Side-chain swaps in a minibinder against enamine/imine deaminase

The target was enamine/imine deaminase, with this sequence: MPVSRIKPVHSDDAPKAIGPYSQAVSAGDFTFVSGQIGMDPRTGNIVEGGIREQTAQVLNNLRAILVTAGLSTKDVVKAEVYLSDMNDFAVMNEVYAASFSGDTKPARAAVQVARLPRDVLVEISCIAYRGK

The starting minibinder had this sequence: RLSPRASRAAYRRLRELAEEASERNRGSDEGRVRIFALSDDVFLVTYGKSGDYAILDAEEAEALLRALIAR

Predicted structure:
């Protein structure tokens, strides 16, 4: 019998969880990563700049969490992108594409939402799969 | 192509160079230099006040950052 099938993941190189959630949770071969915003974990502030910088910081945070779980962006199978303004899609997508440049791209949804935490421009969550 | 360990070491070095480049911009209108790791092998450098940026591998990013320091 497995000892535990659900394990929390924590990285000091990504923003700390400040509420009733984990940065990520591994369940079997899947790792579910909480939505990341463009917060610099070293300062606790949203990175200066616009959608390009915020998307880059989001991806940096996602990567830090994945690496702590022994994974990489190549292991991501699903990404969900939340934008405050769909007009930011092209710039977001340029940075996003650089993160997921492998042979098989993650499944994805990208949607505009009414409001994001801290009034950020972008939030991204993802699911990674360890079995290859 | 970087292993995960090599990628982490490269990112730490690139961050140090970006901090140094930013210090060299102190007292000018150039703005901060930032680096972000987008994957194990791909980095975004932002520099200059007008939104200059480049998406680069580790070797290219180091070369750019050293050029910015040398000004």
């Amino acid at each position: 019998m497995p000892v535990s099938r659900i394990k929390p993941v924590h990285s000091d190189d990504a923003p700390k969880a400040i509420g009733p959630y984990s940065q990520a949770v591994s369940a079997g071969d899947f790792t579910f990563v909480s939505g990341q915003i463009g917060m610099d974990p070293r300062t606790g502030n949203i990175v200066e700049g616009g959608i390009r910088e915020q998307t880059a910081q989001v991806l940096n945070n996602l990567r830090a969490i994945l690496v702590t779980a022994g994974l990489s962006t190549k292991d991501v199978v699903k990404a969900e992108v939340y934008l405050s303004d769909m007009n930011d899609f092209a710039v977001m997508n340029e940075v996003y594409a650089a993160s997921f440049s492998g042979d098989t791209k993650p499944a994805r949804a990208a949607v505009q939402v009414a409001r994001l935490p801290r009034d950020v421009l972008v939030e991204i969550s993802c699911i990674a799969y360890r079995g290859k | 192509r970087l292993s995960p360990r090599a990628s982490r070491a490269a990112y730490r070095r690139l961050r140090e160079l970006a901090e140094e480049a930013s210090e060299r911009n102190r007292g000018s209108d150039e703005g901060r230099v930032r680096i972000f790791a987008l994957s194990d092998d791909v980095f975004l450098v932002t520099y200059g006040k007008s939104g200059d940026y480049a998406i680069l591998d580790a070797e290219e990013a180091e070369a750019l950052l050293r050029a910015l320091i040398a000004r």

No affinity measurement supports what follows; the structures and outcomes are all predictions.

The first candidate carried R34N, F36Y, S39E and Y53R, which together were expected to lower affinity for the target sharply. In the starting design, the first reference, R34 formed a salt bridge with target E48, F36 lay against target A56 and Q57, and the backbone of S39 hydrogen-bonded to target R63. Y53 rested on target R52 and E94 and hydrogen-bonded to the latter. An arginine beside R52 may have been repelled, but the candidate could not be placed reliably, and no single swap could be blamed.

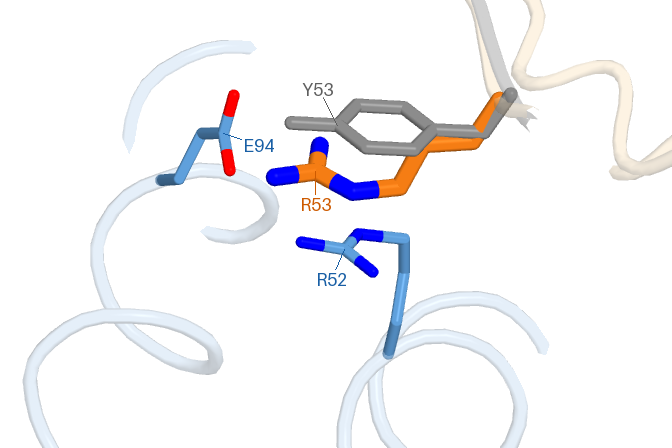
Y53R near target R52 and E94, overlaid on the earlier pose, with the old side chain gray, the new one orange and target residues blue. Here and below, any dashes link polar atoms that lie close in one sampled model; the description keeps to bonds found in a majority of the models.

With F36M and D40Q engineered into the binder, the target was predicted to find it a much looser partner. The swaps removed the ring lying on target A56 and Q57 and the charge paired with target R63. Either loss could have mattered, since no dependable complex emerged.

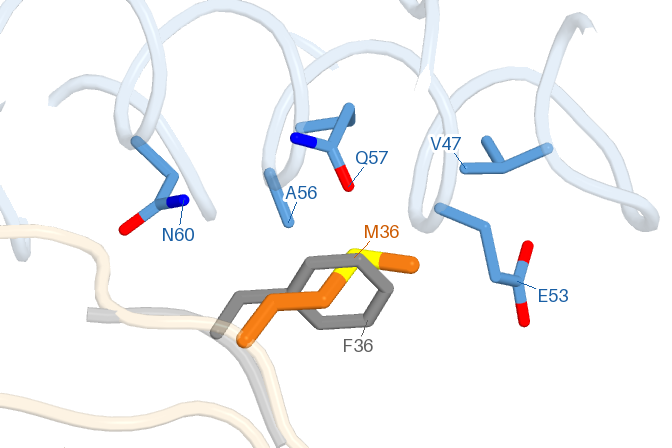
F36M beside target A56, Q57 and N60.

Introduced together, R8Q and F36N were a predicted improvement for binding. In the first helix, R8 had only grazed target R63 and V67, whereas Q8 hydrogen-bonded to target D13 and R63. On the first strand, N36 kept the packing on target A56 and added hydrogen bonds to Q57 and N60. An amide can both donate and accept hydrogen bonds, which probably suited these polar neighbors. Binder R34 also gained a salt bridge with target D40. This candidate became the reference.

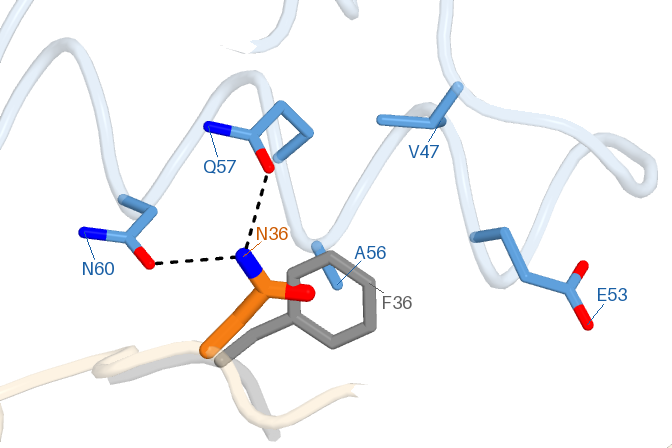
F36N among target A56, Q57 and N60.

R34P and G48P in the binder were expected to lower affinity greatly. R34 had paired with target D40 and leaned on V47, while the loop residue G48 had no consistent partner. No reliable pose was found. Proline lacks both a charge and a backbone NH, so at position 34 it may have cost the salt bridge and disturbed the strand.

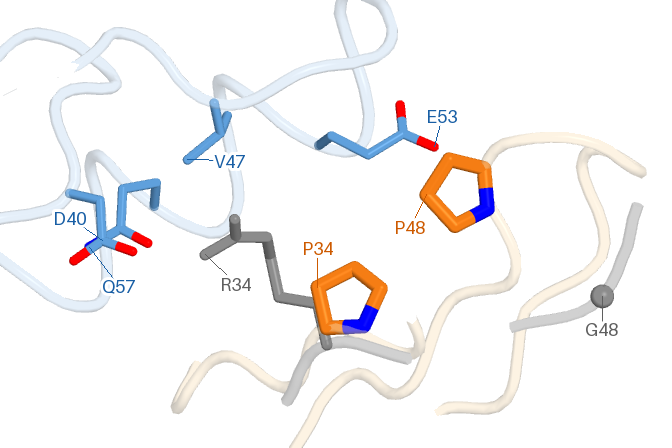
R34P and G48P overlaid on the earlier pose, near target D40, V47, E53 and Q57.

Given R32V and N36H, the binder was predicted to be a far looser partner. V32 lost the loop's salt bridge to target E48. H36 still packed in place and bonded to target Q57, but lacked the hydrogen bond to N60. Binder R34 also let go of target D40 and V47, so the damage may have had several sources.

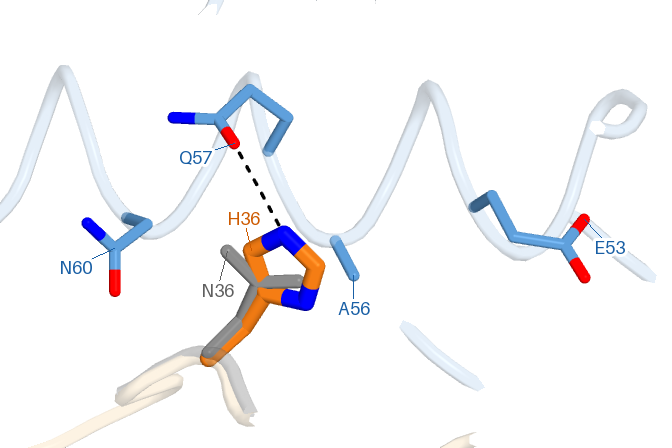
N36H beside target A56, Q57 and N60.

The combination of R15L, I35V, N36M and A37V was a large predicted setback. R15 had lain against target R42, I35 had merely brushed target N60, and the backbone of A37 had bonded to N60. Methionine could not reproduce the amide hydrogen bonds of N36, a plausible cause, although the lack of a trustworthy pose left the question open.

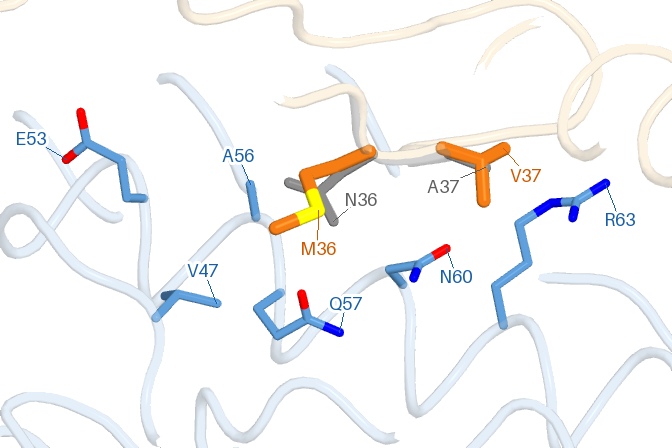
N36M and A37V near target Q57, N60 and R63.

T46S and G48P in the binder were expected to raise affinity. S46, on the second strand, retained little of the threonine's contact with target E53, but P48 settled against target E48 and E53, where glycine had offered nothing steady. Proline may have both stiffened the loop and supplied packing surface. Its tolerance here pointed to R34P as the likelier cause of the earlier setback. This candidate became the reference.

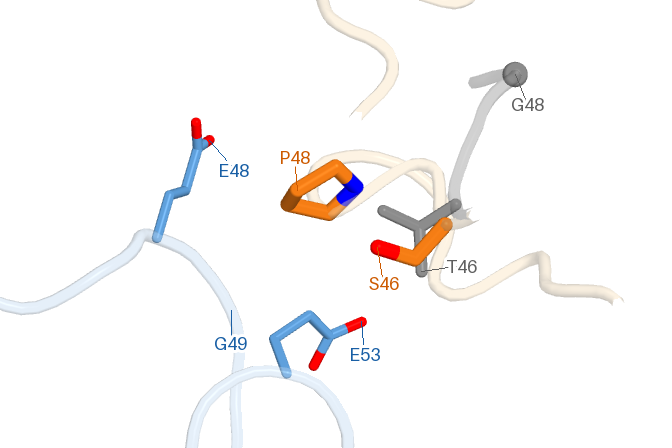
G48P and T46S near target E48, G49 and E53, with the old binder overlaid on the new pose.

With R32I, I35T, L38E and Y53H, the target was predicted to find the binder a much looser partner. R32 and I35 had contributed little contact in this reference, but Y53 had engaged target R52 and E94, and L38 had nestled among target A56, L59, V95 and A98. Burying a carboxylate in that nonpolar pocket would probably be costly, though the model offered no credible complex to inspect.

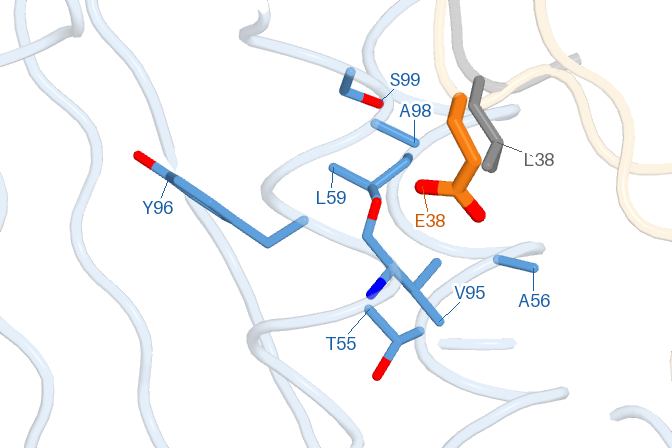
L38E overlaid on the earlier pose, among target A56, L59, V95 and A98.

Introduced together, R32D and S39M were a predicted setback. D32 put a negative charge near target E48, where the arginine had lacked a stable contact. M39 packed on target S99, but the backbone hydrogen bond from this position to target R63 disappeared. Repulsion and the lost bond may both have contributed.

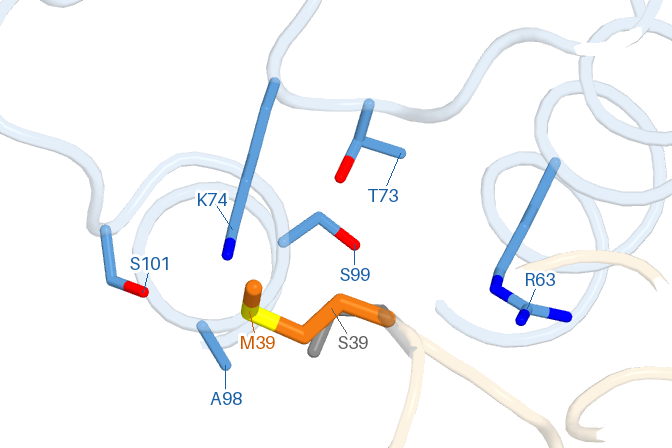
S39M near target R63 and S99.

E19D, A37S, I55F and E59D in the binder were expected to raise affinity. D19 preserved the salt bridge with target R42, and position 59 stayed clear of the target. S37 kept the backbone bond to target N60 and added a hydrogen bond to R63, although binder Q8 and S39 lost theirs to that arginine. On the third strand, I55 had scarcely reached target A98, whereas F55 covered E94, V95 and A98. The broader nonpolar contact was a plausible source of the gain. All four swaps passed into the new reference.

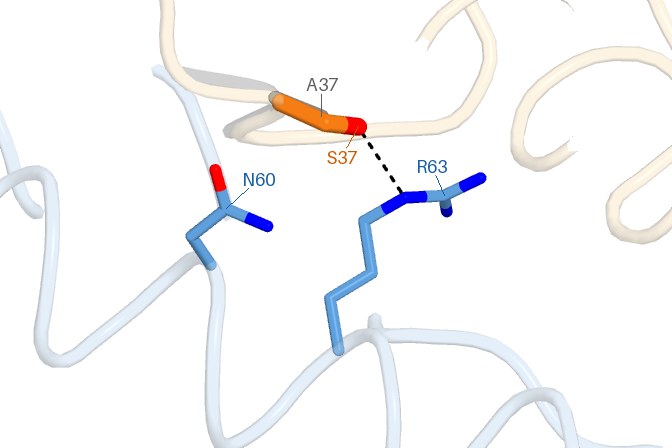
A37S beside target N60 and R63.

If N36H and F55N were engineered into this reference, the target was predicted to find it a far looser partner. Histidine again failed to hydrogen-bond to target N60. The small, polar N55 gave up the ring's packing and only skimmed target A98, while binder L38 lost touch with target L59. Both the polar and nonpolar parts of the interface appeared to suffer.

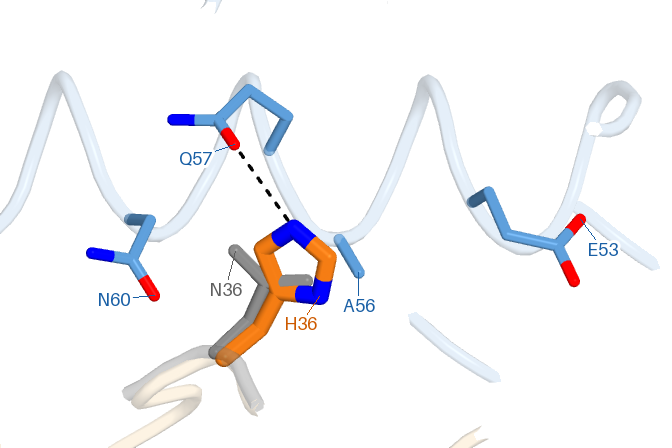
N36H among target A56, Q57 and N60.

D40W with L44E was a large predicted setback. W40 traded the salt bridge with target R63 for packing on K74. E44 formed a salt bridge with target R52, which the leucine had only grazed, but binder N36 lost its hydrogen bonds to target Q57 and N60. The new contacts apparently could not compensate for those lost.

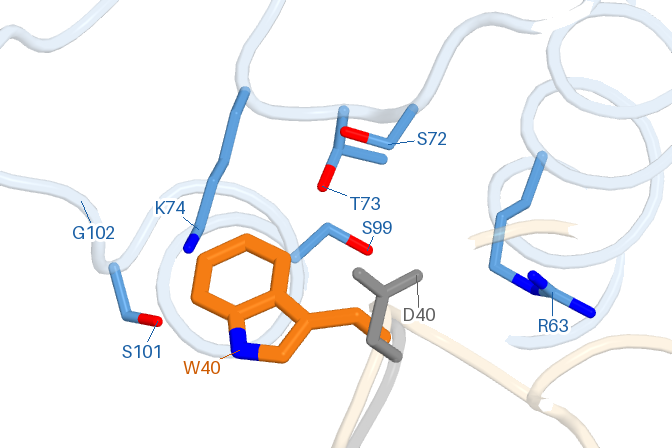
D40W near target R63 and K74.

A6E, Y11F, R32T and S37A in the binder were expected to leave affinity essentially intact. Positions 6 and 32 had little or no contact before or after. F11 still packed on target N60 without the tyrosine's hydrogen bond, suggesting that the hydroxyl was dispensable. A37 kept its backbone bond to N60 and lost the bond to target R63, which binder Q8 and S39 took up again. The reference was retained.

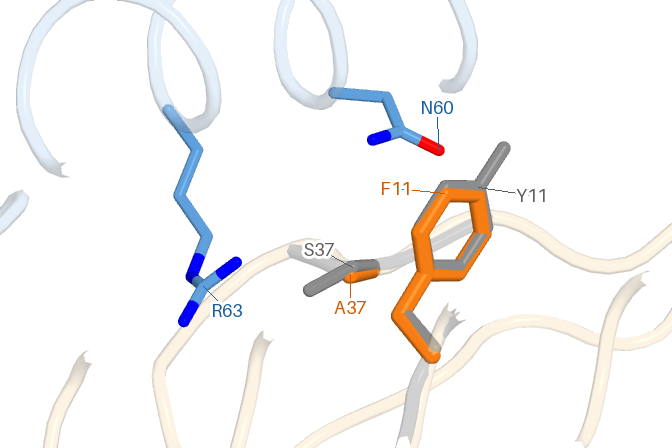
S37A and Y11F beside target N60 and R63.

With S3T, R5E, Y11F and S37A, the binder was predicted to be a largely unchanged partner. Position 3 stayed off the target, and position 5 only brushed target V67 with either charge. F11 and A37 behaved as before, with Q8 and S39 again bonding to target R63. That arginine seemed to accept alternative partners, and the reference stood.

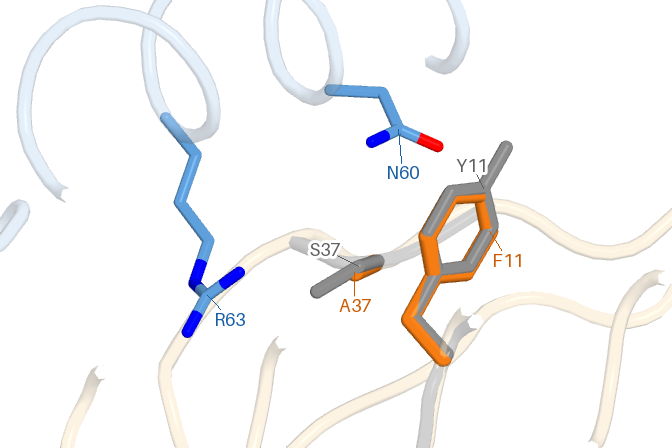
S37A and Y11F near target N60 and R63.

Introduced together, D19R and I35N were a large predicted setback. R19 replaced the salt bridge to target R42 with a like charge, although binder E16 picked up a bridge to R42. Position 35 remained marginal to target N60. Charge reversal was the visible suspect, but losing a strand-favoring isoleucine might also have unsettled the binder's fold.

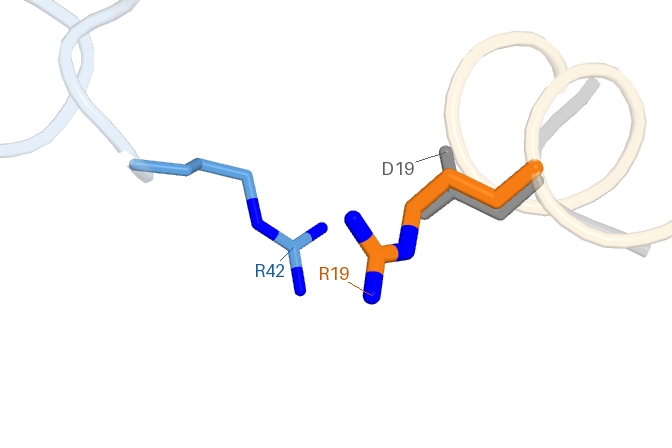
D19R beside target R42.

S37N and F55M in the binder were expected to leave affinity about the same. N37 kept the bonds to target N60 and R63 and also packed on R63. M55 held on to target A98 but not E94 or V95. Either the full reach of phenylalanine was unnecessary or the two changes offset each other. The reference was kept.

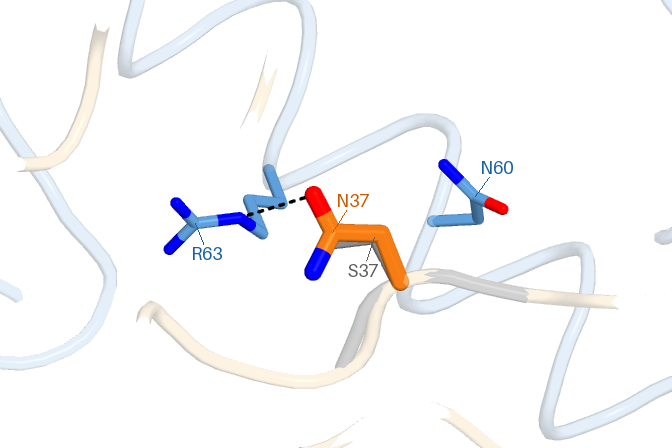
S37N beside target N60 and R63.

With R1K, Y11F, R32S and L38D, the target was predicted to find the binder a much looser partner, and no reliable pose was obtained. K1 conserved the positive charge that had sat near target K74, R32 had hardly met target E48, and Y11F had been tolerated before. Suspicion therefore fell on L38D, which, like L38E, replaced the leucine in the nonpolar pocket with an acid.

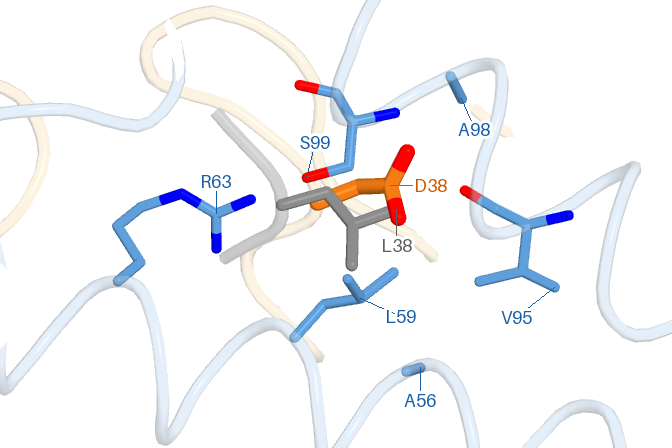
L38D among target A56, L59, V95 and A98.

The best design carried R8Q, E19D, F36N, A37S, T46S, G48P, I55F and E59D. It had a confidently modelled interface and was predicted to bind far better than the start. Its sequence was: RLSPRASQAAYRRLRELADEASERNRGSDEGRVRINSLSDDVFLVSYPKSGDYAFLDADEAEALLRALIAR

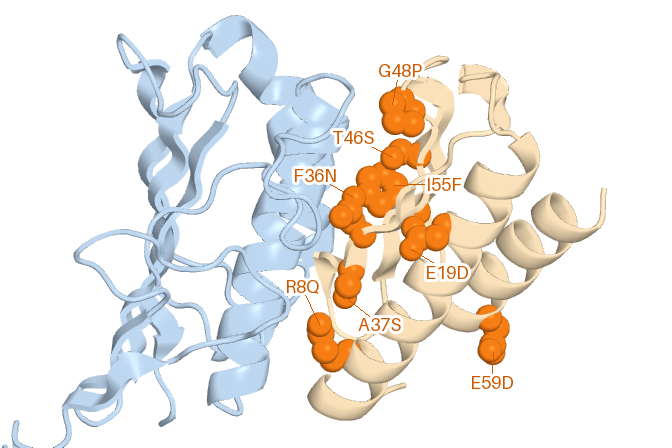
The final complex, with the target pale blue, the binder pale orange and side chains that differ from the start as orange spheres.

Because swaps always came in groups, the lessons for individual positions remained inferences. The predictions favored a binder whose first strand offered leucine at 38 to the pocket of target A56, L59, V95 and A98, asparagine at 36 to target Q57 and N60, and arginine at 34 to target D40. Around this core, they favored acids at binder positions 19 and 40 facing target R42 and R63, glutamine at 8 near target D13, and proline at 48 against target E48. Tyrosine at 53 suited target R52 and E94, as a sizable nonpolar residue at 55 suited target A98. Binder position 11 accepted tyrosine or phenylalanine, and 37 accepted alanine, serine or asparagine. The predictions argued against acids at 38, proline at 34, histidine or methionine at 36, a small polar residue at 55, loss of the acid at 40, and like charges facing target R42 or E48.